User: The target is a DUF4325 domain-containing protein from Bacteroidales: MQTLLLADLIGTELQSRTEAKRILTYISSSTYEKDIVIDFQGVMFISRSFADEFCEITEQHKLTHTIDVINKNEYVETVLDIVLRNRYQPKNVPDTGETKTFRDMDSLSEFLLTI

The starting antibody Fv, numbered sequentially along each chain, is: VH: QVQLQQSGADLVRPGASVKLSCTASGFTITHNVIHWVKQRPEQGLEWIGRILSEYDDIKYAPKFQDKATLTADTSSNTAYLQLSSLTSEDTAVYYCGRLDEIASWGQGTTLTVSS VL: DIVMTQSQKLMSTSVGDRVSITCKASQIISNYVAWYQQKPGQSPKPLIYLISNRHTGVPDRFTGSGSGTDFTLTINNVQSDDLADYFCLQRSSLPFTFGAGTKLELK

In silico complex, binder last:
Amino acid sequence: MQTLLLADLIGTELQSRTEAKRILTYISSSTYEKDIVIDFQGVMFISRSFADEFCEITEQHKLTHTIDVINKNEYVETVLDIVLRNRYQPKNVPDTGETKTFRDMDSLSEFLLTI
Amino acid sequence: QVQLQQSGADLVRPGASVKLSCTASGFTITHNVIHWVKQRPEQGLEWIGRILSEYDDIKYAPKFQDKATLTADTSSNTAYLQLSSLTSEDTAVYYCGRLDEIASWGQGTTLTVSS
Amino acid sequence: DIVMTQSQKLMSTSVGDRVSITCKASQIISNYVAWYQQKPGQSPKPLIYLISNRHTGVPDRFTGSGSGTDFTLTINNVQSDDLADYFCLQRSSLPFTFGAGTKLELK
């Protein structure tokens, strides 16, 4: 198990895709460690760009690693939830013109199974 | 110095609407999740909803979805709770605040709905 | 909705005692559980976040513990300033819900 304390590795305010990609270099260089813990303790802010890239990185590696994300404060948790919802929200669905909003990954997963 | 200053006590008639304010100092509401909570002696604390204005993301408790409207004005650093179609059940103290690690609460606004 | 049950509505104690206030969730929840103190005429004061972390300025005699459905706020060496209402909050799923509160008073 490898723990990545983001406040120490990157900083307390995470601003960019480039900063998020530093997480990828730690995951890639950890060829011997399949259990990764990403620790947000002390992280006070994340940008939309950071959040988008973070979600992309964790999704790309979920089949090769066990990734656990801990200690998000409420702001960070809320931003990541918003970004995840927007990544899976269907756009321009032609049947009813209806827009679906999802509150968590479980609700989104169920929706994706029905289309 | 972190502070949330709420508007003063209000007395309103049934059927009216009211808009309660919550002005932040020491932090910007733009990058913070702002919650609203209702307190009555017999009902305890009830979560109304929250807003993250940076993303225009608003969530309501189902009980309040047709009663409450959350907005924010970033230029005045102020969050608002609008309550519509007031009844005696809306007589309460209303708090705005941030939760968990960075928790801070306003002093509360007493609303009295009386004919 | 997740119901947070504080079965002890009123607890009588003495200065110097150890008191445990309990909160039970209606289902297994995450570690987003907080505790608040409220005195008459005041807004809630944060005590504990993430089950066991004390907010800045909260004395060491306040400790939080628990997991799953069972959560506890323990006050060691109760002081007269600790006489108040205590509420748990879950932020594991929407809508967020509070316990009904436990009032701590002197015998």
């Amino acid at each position: 198990m490898q723990t990545l304390l983001l406040a120490d590795l990157i900083g307390t305010e995470l601003q960019s895709r480039t900063e998020a990609k530093r997480i990828l270099t730690y995951i890639s260089s950890s060829t011997y460690e399949k259990d990764i813990v990403i620790d947000f303790q002390g992280v006070m802010f994340i940008s939309r760009s950071f959040a988008d890239e973070f979600c992309e990185i964790t999704e790309q590696h979920k089949l090769t690693h066990t990734i656990d994300v801990i200690n998000k404060n409420e702001y960070v948790e809320t931003v990541l939830d918003i970004v995840l919802r927007n990544r899976y929200q269907p756009k321009n669905v032609p049947d009813t013109g209806e827009t679906k909003t999802f509150r968590d990954m479980d609700s989104l997963s169920e929706f994706l199974l029905t289309i | 110095q972190v502070q949330l200053q709420q508007s003063g006590a209000d007395l309103v008639r049934p059927g009216a609407s009211v808009k309660l304010s919550c002005t932040a100092s020491g932090f910007t509401i733009t990058h913070n999740v702002i919650h609203w909570v209702k307190q009555r002696p017999e009902q305890g604390l009830e979560w109304i909803g929250r807003i993250l204005s940076e993303y225009d993301d608003i969530k309501y408790a189902p009980k309040f979805q047709d009663k409450a409207t959350l907005t924010a004005d970033t230029s005045s650093n102020t969050a608002y709770l609008q309550l519509s179609s007031l009844t005696s059940e809306d007589t309460a103290v209303y708090y705005c605040g941030r939760l968990d690690e960075i928790a801070s609460w306003g002093q509360g606004t007493t609303l009295t709905v009386s004919s | 909705d997740i119901v947070m049950t504080q079965s002890q509505k009123l607890m009588s104690t003495s200065v110097g005692d150890r008191v445990s206030i309990t909160c039970k969730a209606s289902q297994i929840i995450s570690n987003y559980v907080a505790w608040y103190q409220q005195k008459p005429g005041q807004s809630p004061k944060p005590l504990i976040y993430l089950i066991s972390n004390r907010h800045t300025g909260v004395p060491d005699r306040f400790t939080g513990s628990g997991s799953g459905t069972d959560f506890t706020l323990t006050i060691n060496n109760v002081q007269s300033d600790d006489l108040a209402d205590y509420f748990c909050l879950q932020r594991s799923s929407l809508p967020f819900t509070f316990g009904a509160g436990t009032k701590l008073e002197l015998k």

Advisor: All structures and outcomes here are model predictions, not experimental results.

User: What does heavy-chain N32L/K59Y do?

Advisor: It underperforms the starting design in silico, so the start remains the current lead. Heavy-chain Y59 removes a positive charge near target R85 but hardly reaches that residue, while position 32 still only grazes target Y75. The pose shifts, and light-chain Y32 moves its hydrogen bond from the target's K72 backbone to E77. Neither mutation can be singled out.

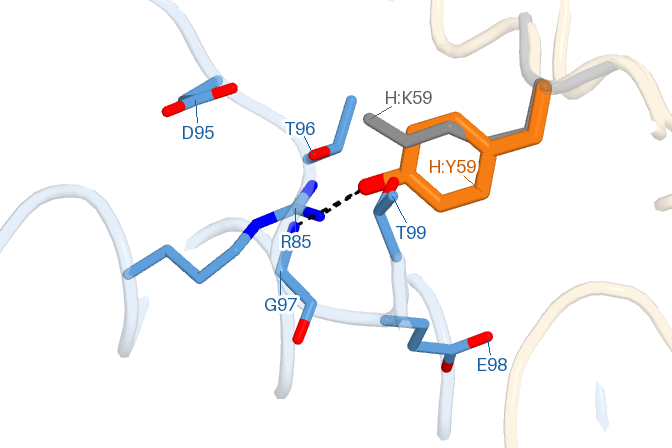
Heavy-chain K59Y is overlaid near target R85, with the old side chain gray, the new one orange and target residues blue. The close-ups each come from a single predicted structure, whose polar contacts are dashed; some don't hold up in repeat predictions, and the text doesn't count them.

User: How about heavy-chain I34M/E101S?

Advisor: The predicted effect is positive, and this variant becomes the current lead. Heavy-chain position 34 has no stable target contact either way, and S101 brushes target N73 much as the glutamate does. Light-chain R91 gains a salt bridge with target E74. Removing a negative charge near this acidic stretch may help, though the methionine could also contribute.

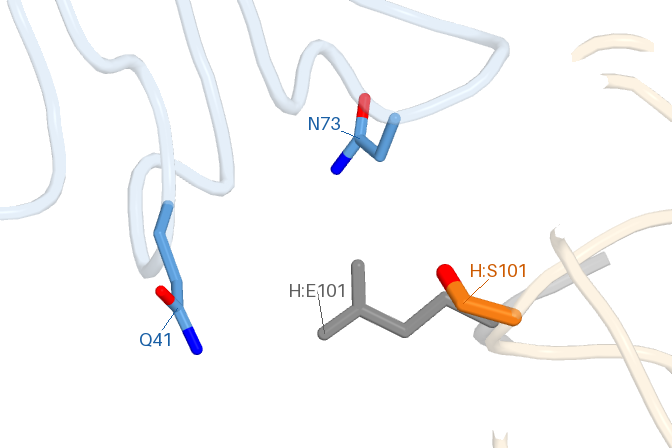
Heavy-chain E101S is shown with target Q41 and N73.

User: And heavy-chain L52N/Y55I?

Advisor: This is expected to hurt badly. In the current lead, heavy-chain L52 rests against target Y75 and T78, and heavy-chain Y55 against target R48, V79 and I82. The variant cannot be placed reliably, perhaps because a polar asparagine and a smaller isoleucine cover this largely hydrophobic patch poorly.

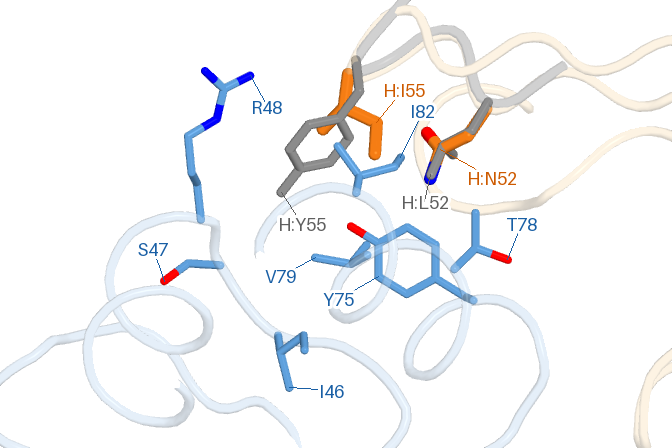
Heavy-chain L52N/Y55I is laid onto the earlier pose beside target R48, Y75, T78, V79 and I82.

User: What happens with heavy-chain I102L/light-chain Y32K?

Advisor: It outperforms the current lead in silico and replaces it. Heavy-chain L102 settles against target M44, which the isoleucine only skims. Light-chain K32 turns a packing contact with target E77 into a salt bridge, although light-chain R91 loses its bridge to target E74. Either the hydrophobic fit or the new charge pair could explain the gain.

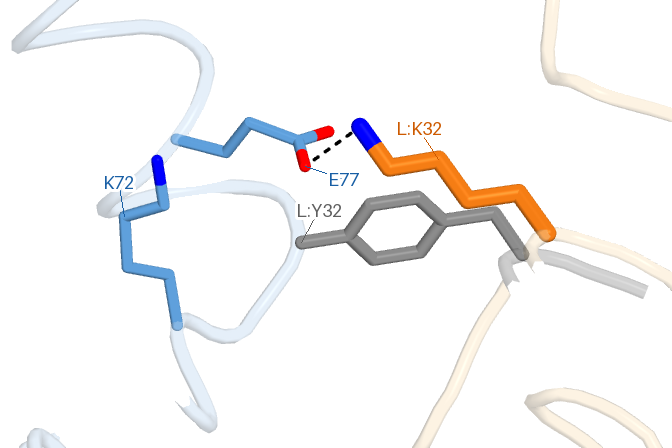
Light-chain Y32K appears with target K72 and E77.

User: What about heavy-chain E54L/L102R?

Advisor: The pair is predicted to be harmful and is dropped. Heavy-chain L54 touches target Y75 but cannot keep the glutamate's hydrogen bond to it. Heavy-chain R102 lies against target M44 and N73, and heavy-chain D100 now sits close to target E74. The lost bond and the neighboring negative charges are plausible costs.

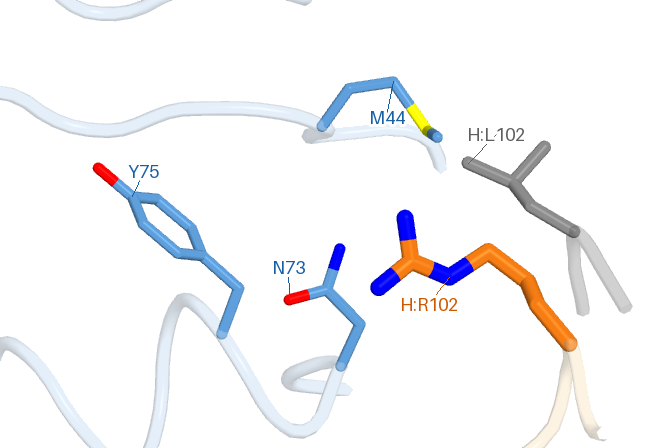
Heavy-chain L102R is shown with target M44, N73 and Y75.

User: How does heavy-chain N32Q/L99Y fare?

Advisor: It underperforms the current lead in silico. Before and after, these positions make only glancing contact with target Y75 and E74, respectively. Light-chain R91 regains its salt bridge to target E74, so the contacts do not explain the decline.

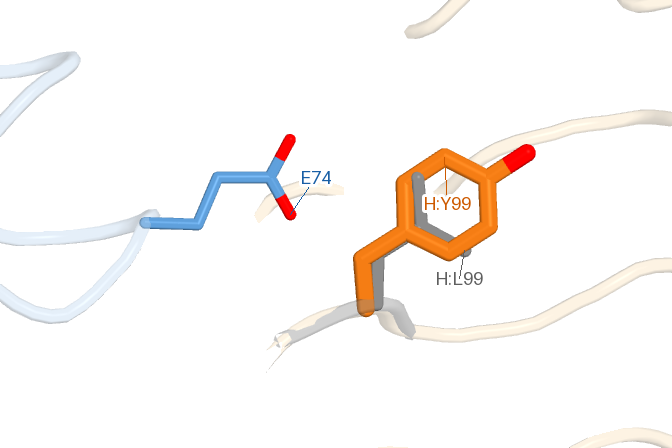
Heavy-chain L99Y is overlaid beside target E74.

User: And heavy-chain N32H/D57W?

Advisor: The predicted effect is strongly negative. Heavy-chain W57 lies against target I82 and R85 but gives up the aspartate's salt bridge to R85, while heavy-chain H32 stays peripheral. Elsewhere, heavy-chain R50 pairs with target E74, heavy-chain D100 crowds that same acid, and light-chain R91 loses its bridge to target E77. Bulk seems a poor substitute for the original charge pairing.

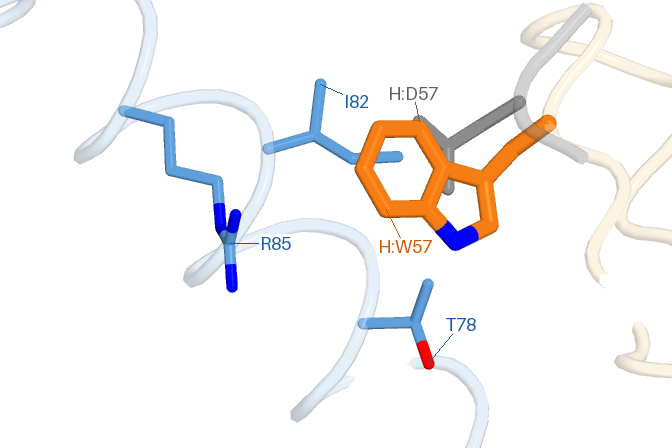
Heavy-chain D57W appears with target T78, I82 and R85.

User: What does heavy-chain V33S/Y55L do?

Advisor: It is predicted to be very harmful. No dependable pose emerges, so the new contacts are unknown. In the current lead, heavy-chain V33 fits against target E74 and T78, and the heavy-chain Y55 ring spans target R48, V79 and I82. Shrinking both side chains probably removes too much packing.

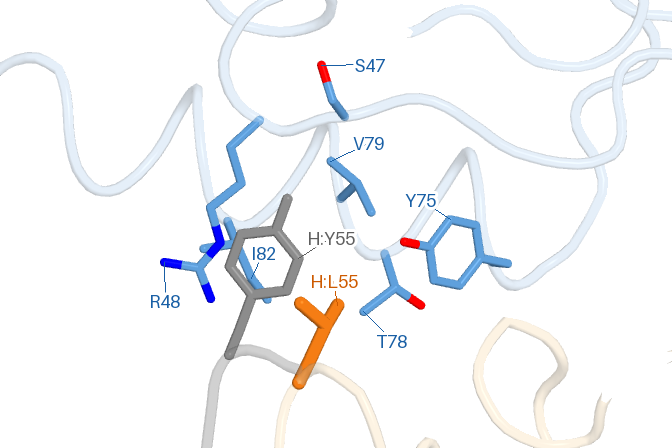
Heavy-chain Y55L is shown with target R48, V79 and I82.

User: How about heavy-chain L52N/D57E?

Advisor: This variant underperforms by a wide margin in silico. Heavy-chain N52 still meets target Y75 and now hydrogen-bonds to T78, while heavy-chain E57 keeps the contact with target I82 and the bridge to R85. Yet the pose shifts, and heavy-chain V33 and H35 lose their packing against target T78 and E74, respectively. Reasonable local contacts apparently come at the expense of the surrounding fit.

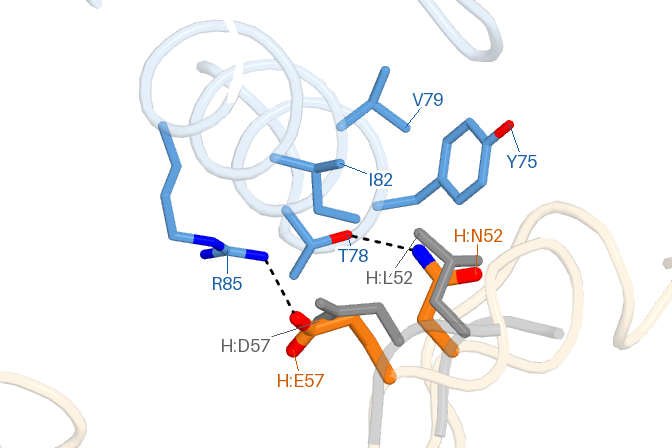
Heavy-chain L52N/D57E appears with target Y75, T78, I82 and R85.

User: What about heavy-chain V33L/light-chain K32Y?

Advisor: These mutations are expected to hurt considerably. The larger heavy-chain L33 reaches target Y75 as well as E74 and T78. The restored light-chain tyrosine hydrogen-bonds to the target's K72 backbone, and light-chain R91 switches its bridge to target E74. Target E77 thus loses both salt bridges, a likely cost, though the leucine's bulk may matter too.

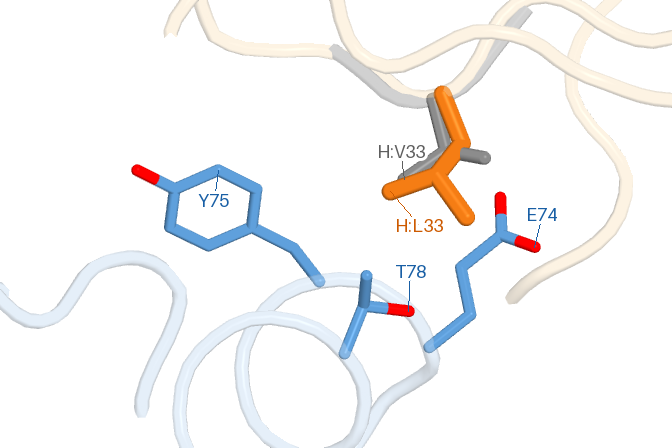
Heavy-chain V33L is overlaid beside target E74, Y75 and T78.

User: And heavy-chain Y55N/D57L?

Advisor: The predicted effect is negative. Heavy-chain N55 only grazes target R48 and I82, and heavy-chain L57 skims target T78 and I82, with no charge to pair with R85. The pose moves, loosening heavy-chain V33 and H35. Losing both the ring and the acid plausibly weakens the modelled hold on this helix.

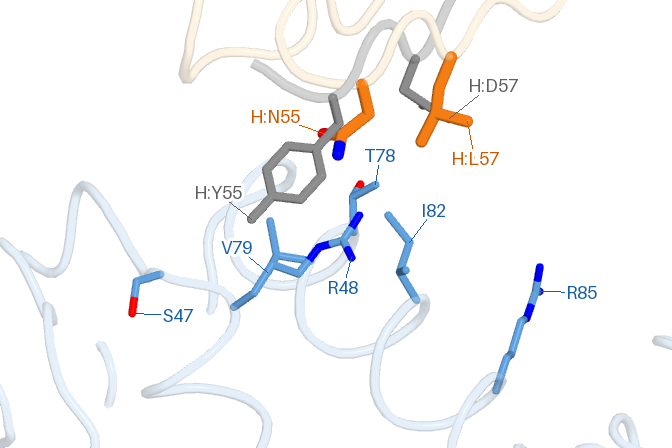
Heavy-chain Y55N/D57L is shown with target R48, T78, I82 and R85.

User: What happens with heavy-chain R50L/D57N?

Advisor: It underperforms severely in silico and yields no trustworthy pose. Replacing heavy-chain R50 removes a like charge near target R85, but neutral heavy-chain N57 cannot preserve the salt bridge to that residue. Any relief from repulsion seems outweighed, and R50 may have a structural role of its own.

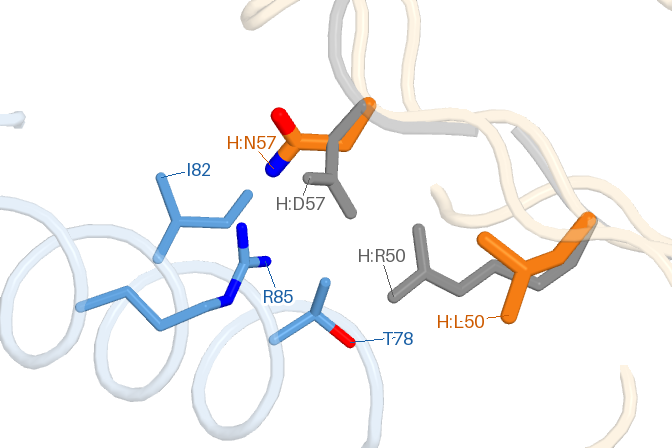
Heavy-chain R50L/D57N is laid onto the earlier pose beside target T78, I82 and R85.

User: How does heavy-chain N32D/L52K fare?

Advisor: It is predicted to be highly harmful, and its placement is uncertain. Lysine would put a charge where heavy-chain L52 covers target Y75 and T78. That seems the likelier problem, since heavy-chain N32 scarcely reaches the target, but every variant so far that alters N32 also falls behind.

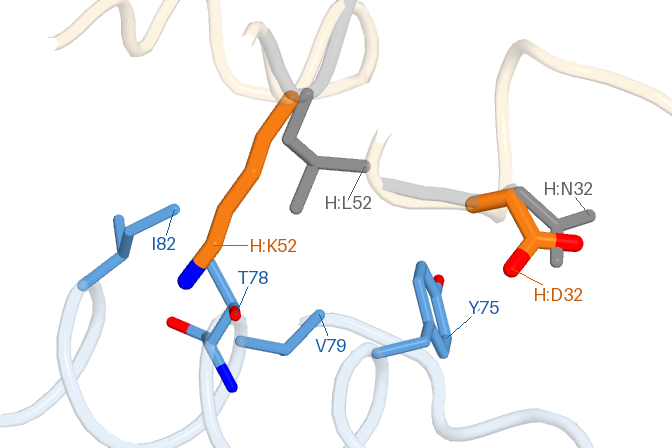
Heavy-chain N32D/L52K is laid onto the earlier pose near target Y75, T78, V79 and I82.

User: What does heavy-chain I58V/L102P do?

Advisor: It is predicted to be harmless but no real improvement, so the current lead stays. Heavy-chain position 58 has no stable target contact either way. Heavy-chain P102 gives up the contact with target M44, while light-chain K32 adds packing against target E77. The M44 contact may therefore be dispensable, or its loss compensated.

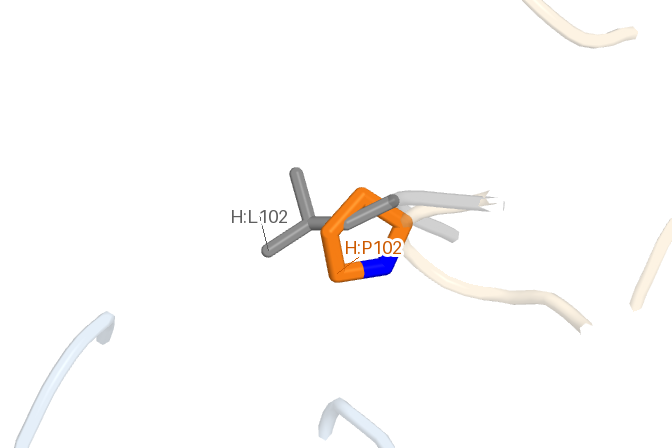
Heavy-chain L102P is overlaid with no target residue near enough to draw.

User: And heavy-chain V33A/light-chain R91N?

Advisor: This is expected to hurt greatly and is not kept. Heavy-chain A33 still meets target E74 but no longer reaches T78. Light-chain N91 loses both the arginine's packing against target E74 and its salt bridge to E77. Both replacements appear too short for the original contacts.

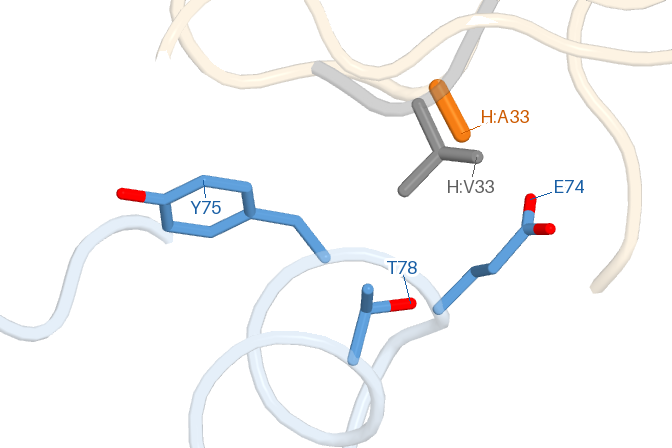
Heavy-chain V33A appears with target E74, Y75 and T78.

User: Which design is best overall, and what does this target want?

Advisor: The best carries heavy-chain I34M/E101S/I102L and light-chain Y32K. It far outperforms the start in silico, with a confidently predicted interface: VH: QVQLQQSGADLVRPGASVKLSCTASGFTITHNVMHWVKQRPEQGLEWIGRILSEYDDIKYAPKFQDKATLTADTSSNTAYLQLSSLTSEDTAVYYCGRLDSLASWGQGTTLTVSS VL: DIVMTQSQKLMSTSVGDRVSITCKASQIISNKVAWYQQKPGQSPKPLIYLISNRHTGVPDRFTGSGSGTDFTLTINNVQSDDLADYFCLQRSSLPFTFGAGTKLELK

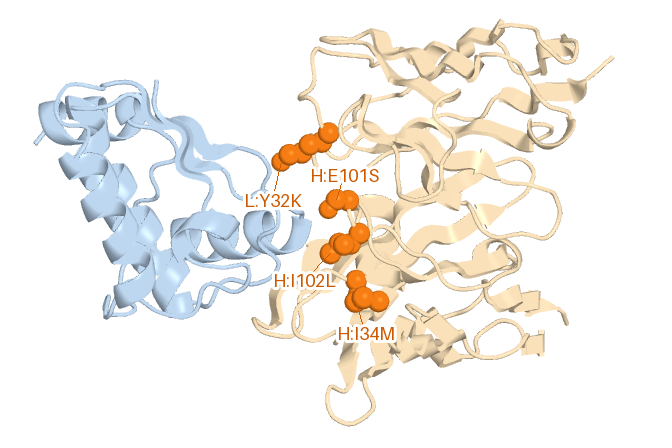
The final complex shows the target in pale blue, the binder in pale orange and the mutated side chains as orange spheres.

The predictions favor close packing along the target helix from E74 to R85: compact valine at heavy-chain 33, hydrophobic leucine at 52 and aromatic tyrosine at 55. Around these, they favor hydrogen bonds from heavy-chain H35 and E54 to target E74 and Y75, and complementary charges, with heavy-chain D57 facing target R85 and light-chain K32 and R91 facing target E77. Heavy-chain 102 appears more tolerant.

They disfavor variants that resize heavy-chain V33, make L52 polar, remove the Y55 ring or break the salt bridges to target E77 and R85. Because the mutations come in pairs, each single-position preference remains an inference.